An arginine projecting from a helix is the landmark of this site on YigI, a medium/long-chain acyl-CoA thioesterase from Enterobacterales. The binder, a 119-residue nanobody, meets it with CDR3. The structures and binding outcomes here are all computer predictions, not measurements.

Target sequence: MSATLLTPEAALQLVGEIFVYHMPFNRALGLELERYEKEYAQLAFNNQPTLVGNWAQSILHGGAIASALDVAAGLVCVGSTLTRHDSITEEELRQRLSRMGTIDLRVDYLRPGRGQRFTASSTLLRAGNKVAVARVELHNEEQVYIASATATYMVG

Starting nanobody: QVQLQESGGGLVQAGGSLRLSCAASGSEGIVLSEGWYRQAPGKLRELVAAIFRSGFILYADSVKGRFTISRDNAKNTVYLQMNSLKAEDTAVYYCNAYLRGEQQHEDYWGQGTQVTVSS

Numbering runs sequentially along each chain, rather than by an antibody scheme. Each trial mutates the incumbent, the best design so far, and is compared with it.

## Trial 1: Asn96

We begin with asparagine 96 to tryptophan in CDR3, where the asparagine hydrogen-bonds to that arginine, the target's Arg27. Following this mutation, predicted binding is reduced, and the starting design stays. The complex cannot be modelled reliably, so there are no new contacts to read. Presumably the bulky indole is a poor substitute for a small amide that accepts a hydrogen bond.

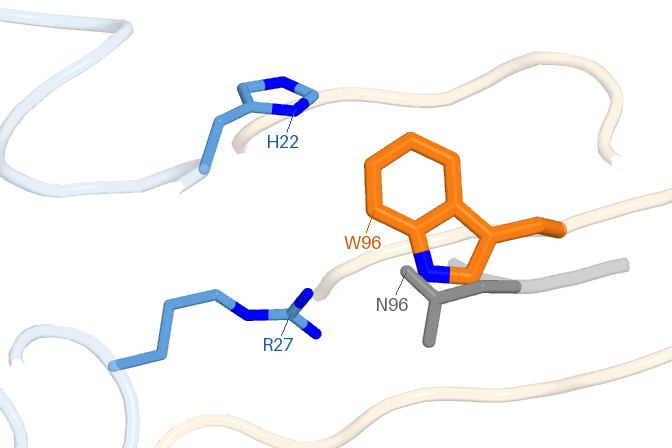
Asparagine 96 to tryptophan beside target His22 and Arg27, with the old side chain gray, the new one orange and the target's residues blue. The close-ups each come from a single predicted structure, whose polar contacts are dashed; a bond that most other predictions lack is treated as absent in the text.

## Trial 2: Gln103

Next is glutamine 103 to glycine, at a CDR3 residue whose backbone hydrogen-bonds to target Asn46. This mutation is expected to lower affinity and is dropped. Again the binder's placement is uncertain. Glycine can make the same backbone bond, so any cost may come from its added flexibility in this version of the loop.

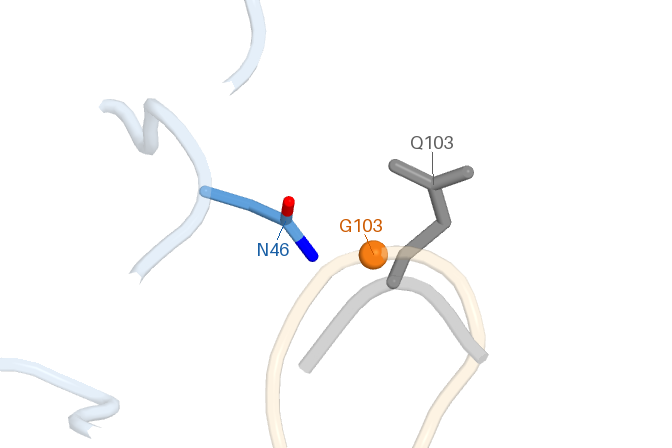
Glutamine 103 to glycine, with target Asn46.

## Trial 3: Phe56

In CDR2, phenylalanine 56 to leucine replaces a ring lying against target Leu14 and Glu90. With this mutation, predicted affinity holds, and the incumbent is unchanged. The leucine touches target Gln13 and Leu14. Elsewhere, binder Leu58 reaches target Ile18 and binder Lys64 pairs with target Glu90, but the bond to target Asn46 goes. The aromatic ring seems dispensable.

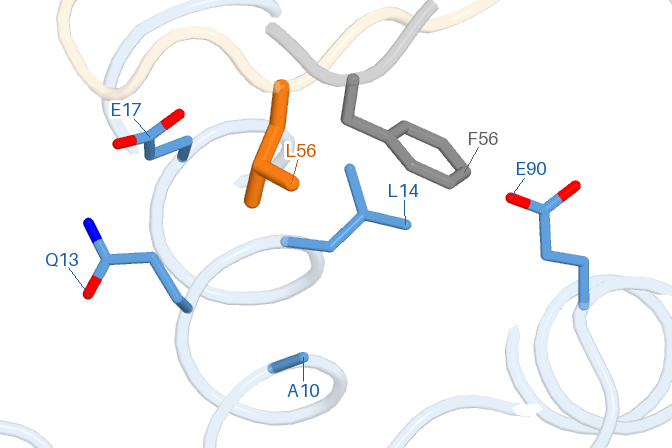
Phenylalanine 56 to leucine, with target Ala10, Gln13, Leu14, Glu17 and Glu90.

## Trial 4: Leu32 and Phe52

Leucine 32 to lysine comes with phenylalanine 52 to tryptophan. The CDR1 leucine rests on target Tyr21, and the CDR2 phenylalanine sits among target Leu14, Glu17, Ile18 and His22. Honestly, the double mutant looks like a large step backward in the prediction, and is discarded. No trustworthy complex emerges. A charge on a hydrophobic contact or an oversized ring could each be responsible.

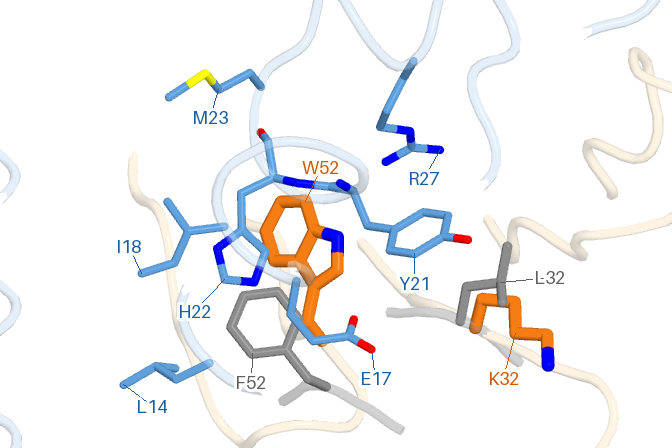
Leucine 32 to lysine and phenylalanine 52 to tryptophan, with target Leu14, Glu17, Ile18, Tyr21, His22, Met23 and Arg27.

## Trial 5: Arg100

Arginine 100 to phenylalanine alters a CDR3 residue that only grazes target Glu32. With this variant, binding is expected to decrease relative to the incumbent, so the arginine stays. The model cannot settle on a binding mode. Even a loosely placed positive charge may help near a glutamate, and phenylalanine offers none.

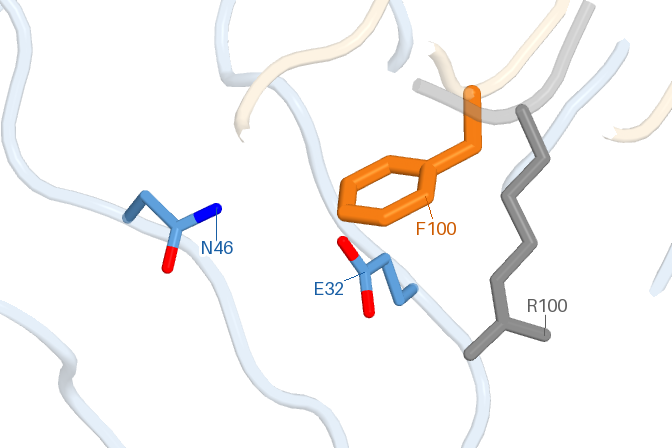
Arginine 100 to phenylalanine, with target Glu32 and Asn46.

## Trial 6: Phe56

Phenylalanine 56 to glycine removes the side chain that meets target Leu14 and Glu90. Following this mutation, predicted binding is greatly enhanced, and we have a new incumbent. The glycine just brushes target Leu14, while binder Leu58 gains target Ile18 and the backbone of binder Glu102 bonds to target Asn46. CDR2 may seat more comfortably, but the Ile18 contact also appeared with leucine at 56, and the contacts do not account for so large a gain.

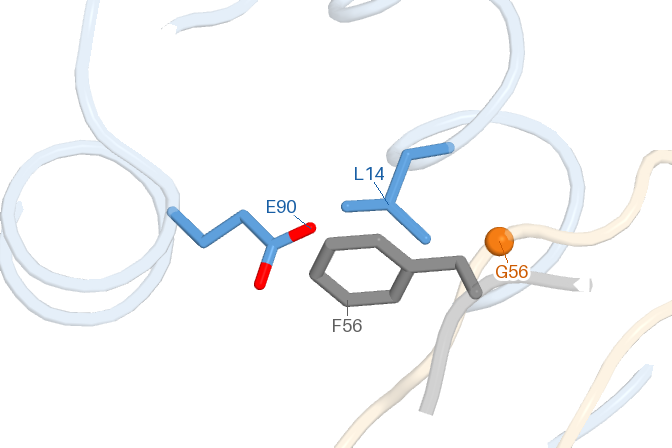
Phenylalanine 56 to glycine, with target Leu14 and Glu90.

## Trial 7: Phe52 and Gly56

Phenylalanine 52 to leucine is paired with glycine 56 to histidine. The ring covers target Leu14, Glu17, Ile18 and His22, while the glycine hardly reaches Leu14. These mutations are expected to lower affinity, and neither is kept. Binder His56 leans on target Leu14, but Leu52 retains only target Glu17 and His22. That histidine gains binder Ser33 as a partner and loses framework Leu47. I suspect the thinner packing at 52, though the mutations cannot be separated.

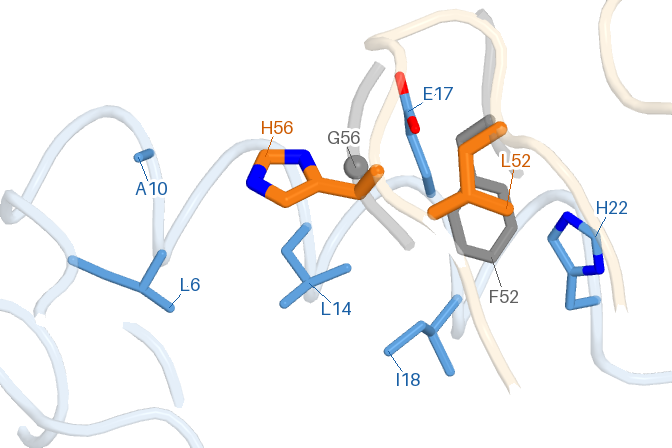
Phenylalanine 52 to leucine and glycine 56 to histidine, with target Leu6, Ala10, Leu14, Glu17, Ile18 and His22.

## Trial 8: Leu32 and Gln103

Here leucine 32 to tyrosine accompanies glutamine 103 to glycine. The leucine contacts target Tyr21; the glutamine now hydrogen-bonds to target Asn46 and the backbone of Asn47. With both mutations, predicted affinity holds, and the incumbent stands. The tyrosine keeps the Tyr21 contact. CDR3 gives up its bonds to Asn46 and Asn47, and binder His105 swaps the backbone of target Leu31 for target Glu32. Since glycine 103 fared worse earlier, either the tyrosine or the glycine now at 56 may offset it.

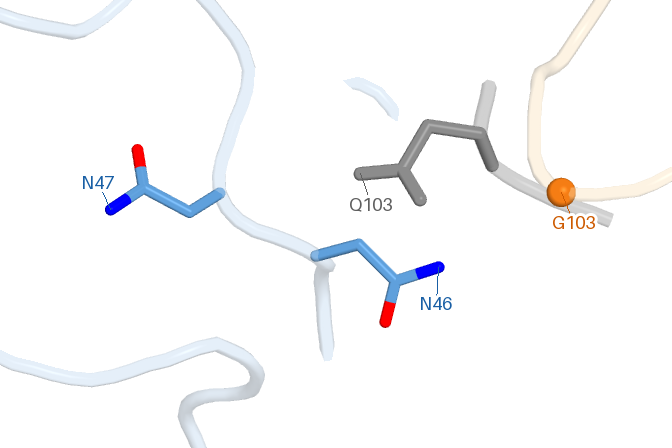
Glutamine 103 to glycine, with target Asn46 and Asn47.

## Trial 9: Ser33

Serine 33 to alanine removes a hydroxyl from a CDR1 residue at the fringe of target Tyr21 and Arg27. The mutant looks like an improvement in the prediction, and becomes the incumbent. Alanine makes the same glancing contacts, so these do not explain the gain. Possibly it spares the cost of partly burying a hydroxyl with no partner on the target.

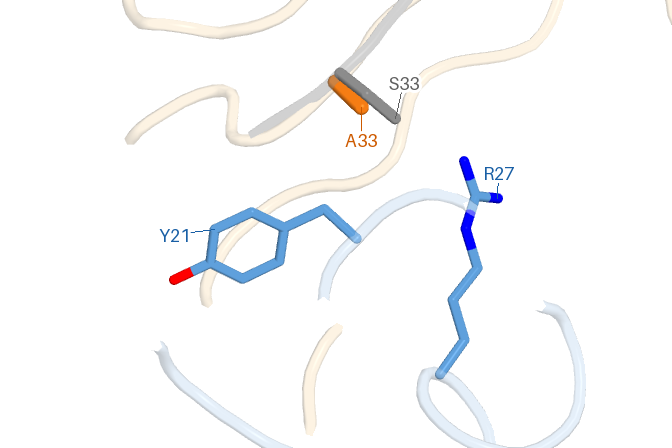
Serine 33 to alanine, with target Tyr21 and Arg27.

## Trial 10: Tyr98

Tyrosine 98 to aspartate replaces a CDR3 ring that lies against target Tyr21 and Arg27 and hydrogen-bonds to the arginine's backbone. For this variant, binding is expected to fall far below the incumbent's, and the tyrosine is retained. No dependable pose is found. An acid might seem a natural partner for arginine, but aspartate probably cannot replace the ring's broad surface or reach.

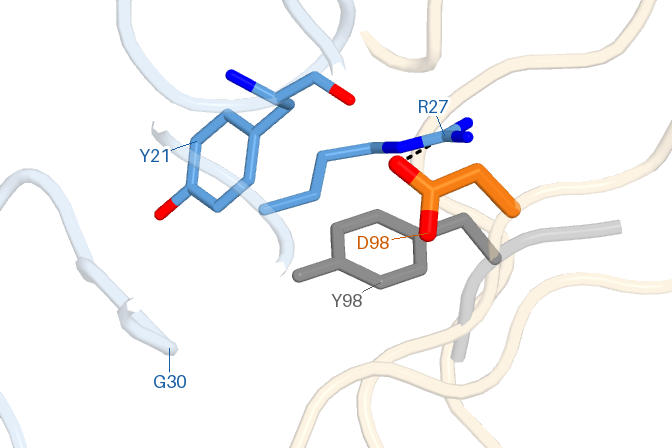
Tyrosine 98 to aspartate, with target Tyr21, Arg27 and Gly30.

## Trial 11: Ile57 and Gln104

Isoleucine 57 to leucine joins glutamine 104 to tryptophan. The isoleucine skims target Leu14, and the glutamine lies against and hydrogen-bonds to target Gln48. Following these mutations, predicted binding is essentially unaltered, and neither is adopted. Leu57 remains peripheral. The tryptophan covers target Gln48 and Pro49 and bonds to the backbone of Asn47. Binder Arg100 and His105 gain contacts with target Glu32, while Glu102 and Gln103 lose bonds to target Asn46 and Asn47, respectively. The exchanges may simply cancel.

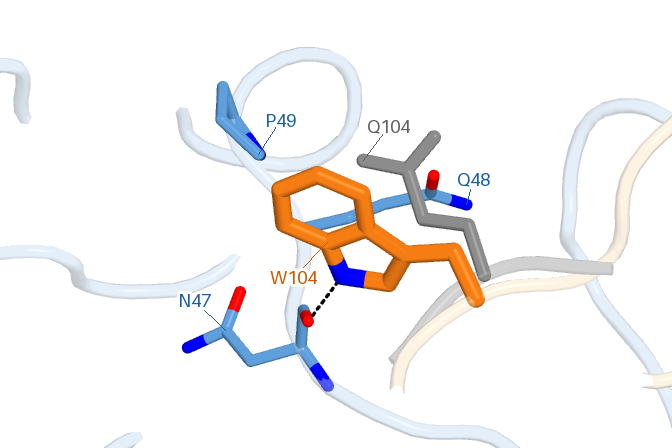
Glutamine 104 to tryptophan, with target Asn47, Gln48 and Pro49.

## Trial 12: Phe52

Phenylalanine 52 to isoleucine is tried alone, with the ring now touching target Leu14, Glu17, Ile18, Tyr21 and His22. The mutation is expected to lower affinity sharply, and is rejected. Isoleucine misses Ile18 and Tyr21, and binder Leu47 again loses target His22. As with leucine here, hydrophobicity alone seems insufficient: a flat ring apparently spans this helical surface better.

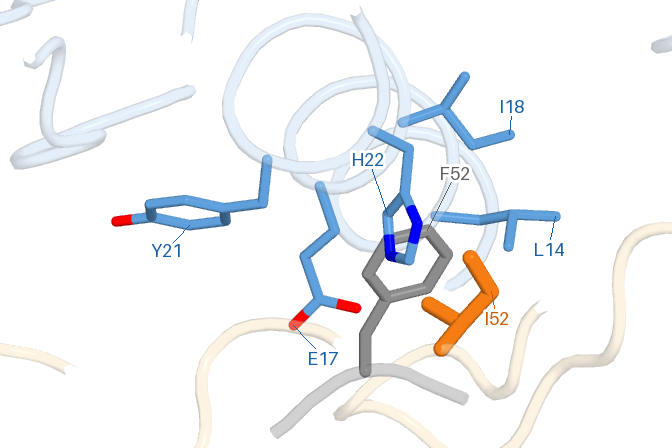
Phenylalanine 52 to isoleucine, with target Leu14, Glu17, Ile18, Tyr21 and His22.

## Trial 13: Arg53 and Gln104

Arginine 53 to glutamine is combined with glutamine 104 to tyrosine. The arginine makes only marginal contact with target Glu17, and the glutamine engages target Gln48. As a result of the pair, predicted affinity increases, and both are carried forward. Gln53 stays marginal, while Tyr104 rests on Gln48 without the hydrogen bond. Binder Arg100 and His105 close on target Glu32, but they also did so in the tryptophan 104 variant without a net gain. The tyrosine may fit better, or removing the charge at 53 may help; neither is isolated.

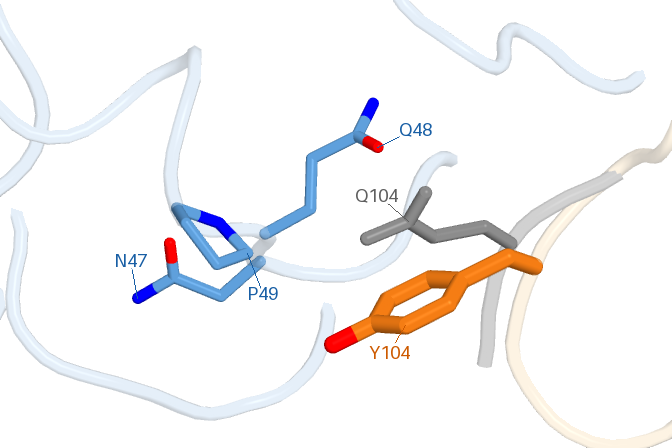
Glutamine 104 to tyrosine, with target Asn47, Gln48 and Pro49.

## Trial 14: Leu58

Leucine 58 to phenylalanine enlarges a CDR2 side chain nestled against target Ile18 and His22. Honestly, this mutant looks like a step backward in the model, so leucine stays. The ring keeps Ile18 but trades His22 for target Arg94, suggesting that it is too large for the leucine's niche and points elsewhere.

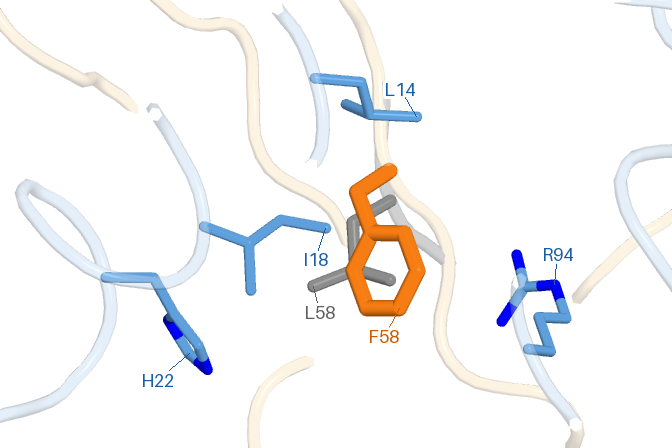
Leucine 58 to phenylalanine, with target Leu14, Ile18, His22 and Arg94.

## Trial 15: Leu32 and Leu58

Now leucine 32 to tyrosine, at the contact with target Tyr21, is combined with leucine 58 to phenylalanine, at the contact with target Ile18 and His22. Binding of this variant is expected to decrease relative to the incumbent, which remains in place. The tyrosine holds Tyr21, Phe58 again leaves His22 for Arg94, and binder Arg100 slips off target Glu32. Phe58 is the likely culprit, given its result alone, and the tyrosine does not rescue it.

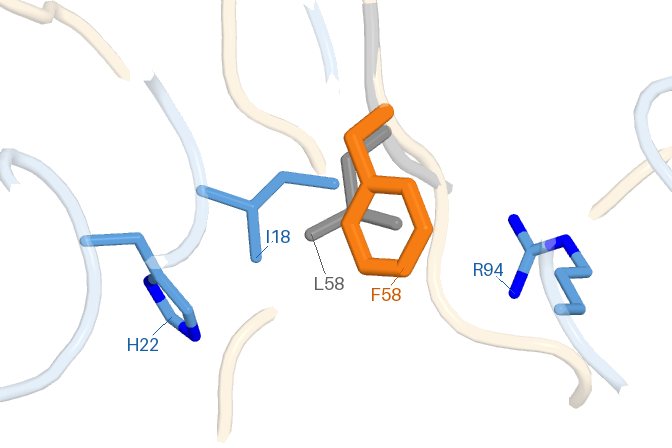
Leucine 58 to phenylalanine, with target Ile18, His22 and Arg94.

## Trial 16: His105

Histidine 105 to valine changes a CDR3 residue that sits against target Gly30 and Glu32 and hydrogen-bonds to the glutamate. Following this mutation, predicted binding is reduced, and we keep the histidine. Valine touches the same residues but cannot form that bond, a plausible cause of the loss. Binder Arg100 also ends up near the like charge of target Arg117.

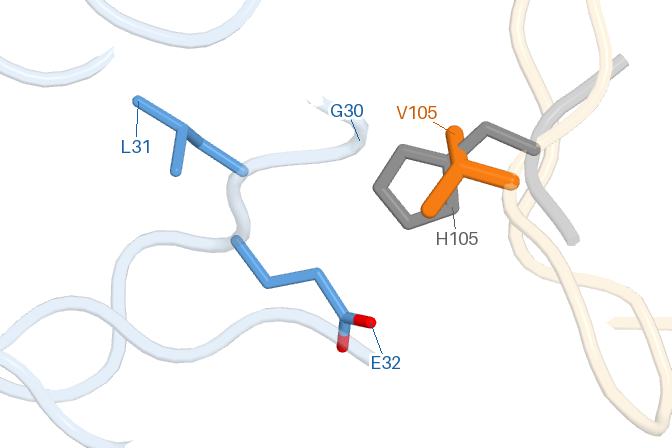
Histidine 105 to valine, with target Gly30, Leu31 and Glu32.

## Trial 17: Gly56

Glycine 56 to leucine restores a side chain where the binder only skirts target Leu14 and Glu17. The mutation is expected to leave affinity intact, so glycine remains. Leucine contacts target Gln13 and Leu14, and binder Lys64 pairs with target Glu90, but binder Leu58 loses target His22. Leucine matched phenylalanine earlier and matches glycine now, so this position seems to depend on its background rather than on size alone.

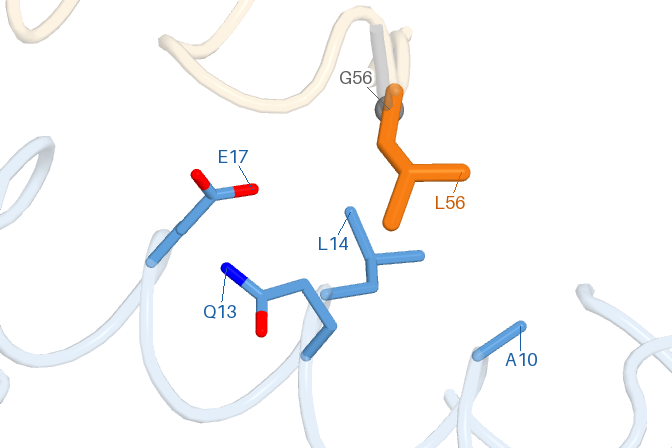
Glycine 56 to leucine, with target Ala10, Gln13, Leu14 and Glu17.

## What the target wants

The best design is the one from trial 13, carrying serine 33 to alanine, arginine 53 to glutamine, phenylalanine 56 to glycine and glutamine 104 to tyrosine. Its interface is modelled with confidence, and its predicted binding is far better than the starting nanobody's.

Final nanobody: QVQLQESGGGLVQAGGSLRLSCAASGSEGIVLAEGWYRQAPGKLRELVAAIFQSGGILYADSVKGRFTISRDNAKNTVYLQMNSLKAEDTAVYYCNAYLRGEQYHEDYWGQGTQVTVSS

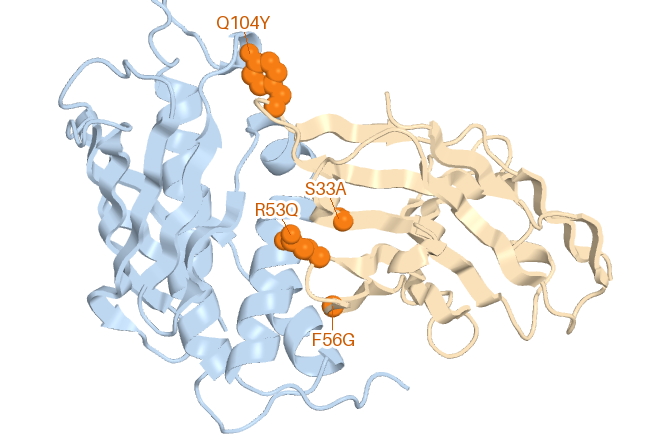
The final complex, with the target pale blue, the binder pale orange and the side chains that differ from the start as orange spheres.

The predictions favor close hydrophobic packing along the target helix from Leu14 to His22, supplied by binder Phe52 and Leu58 and flanked by Leu32 and Leu47. Around target Arg27, they favor the ring of binder Tyr98 and the small amide of Asn96, with Asp107 providing a salt bridge. Target Glu32 is best served by the positive charge of binder Arg100 and the hydrogen bond of His105. Binder Ser54 bonds to target Glu17, and framework Asp61 and Lys64 pair with target Arg94 and Glu91, though these binder positions go untested.

At the edges, the predictions favor alanine at binder position 33, glycine at 56 (or leucine, in the final background), and Gln53 together with Tyr104. They argue against aliphatic replacements for Phe52, extra bulk at 58 or 96, an acid in place of Tyr98, and nonpolar side chains at 100 or 105.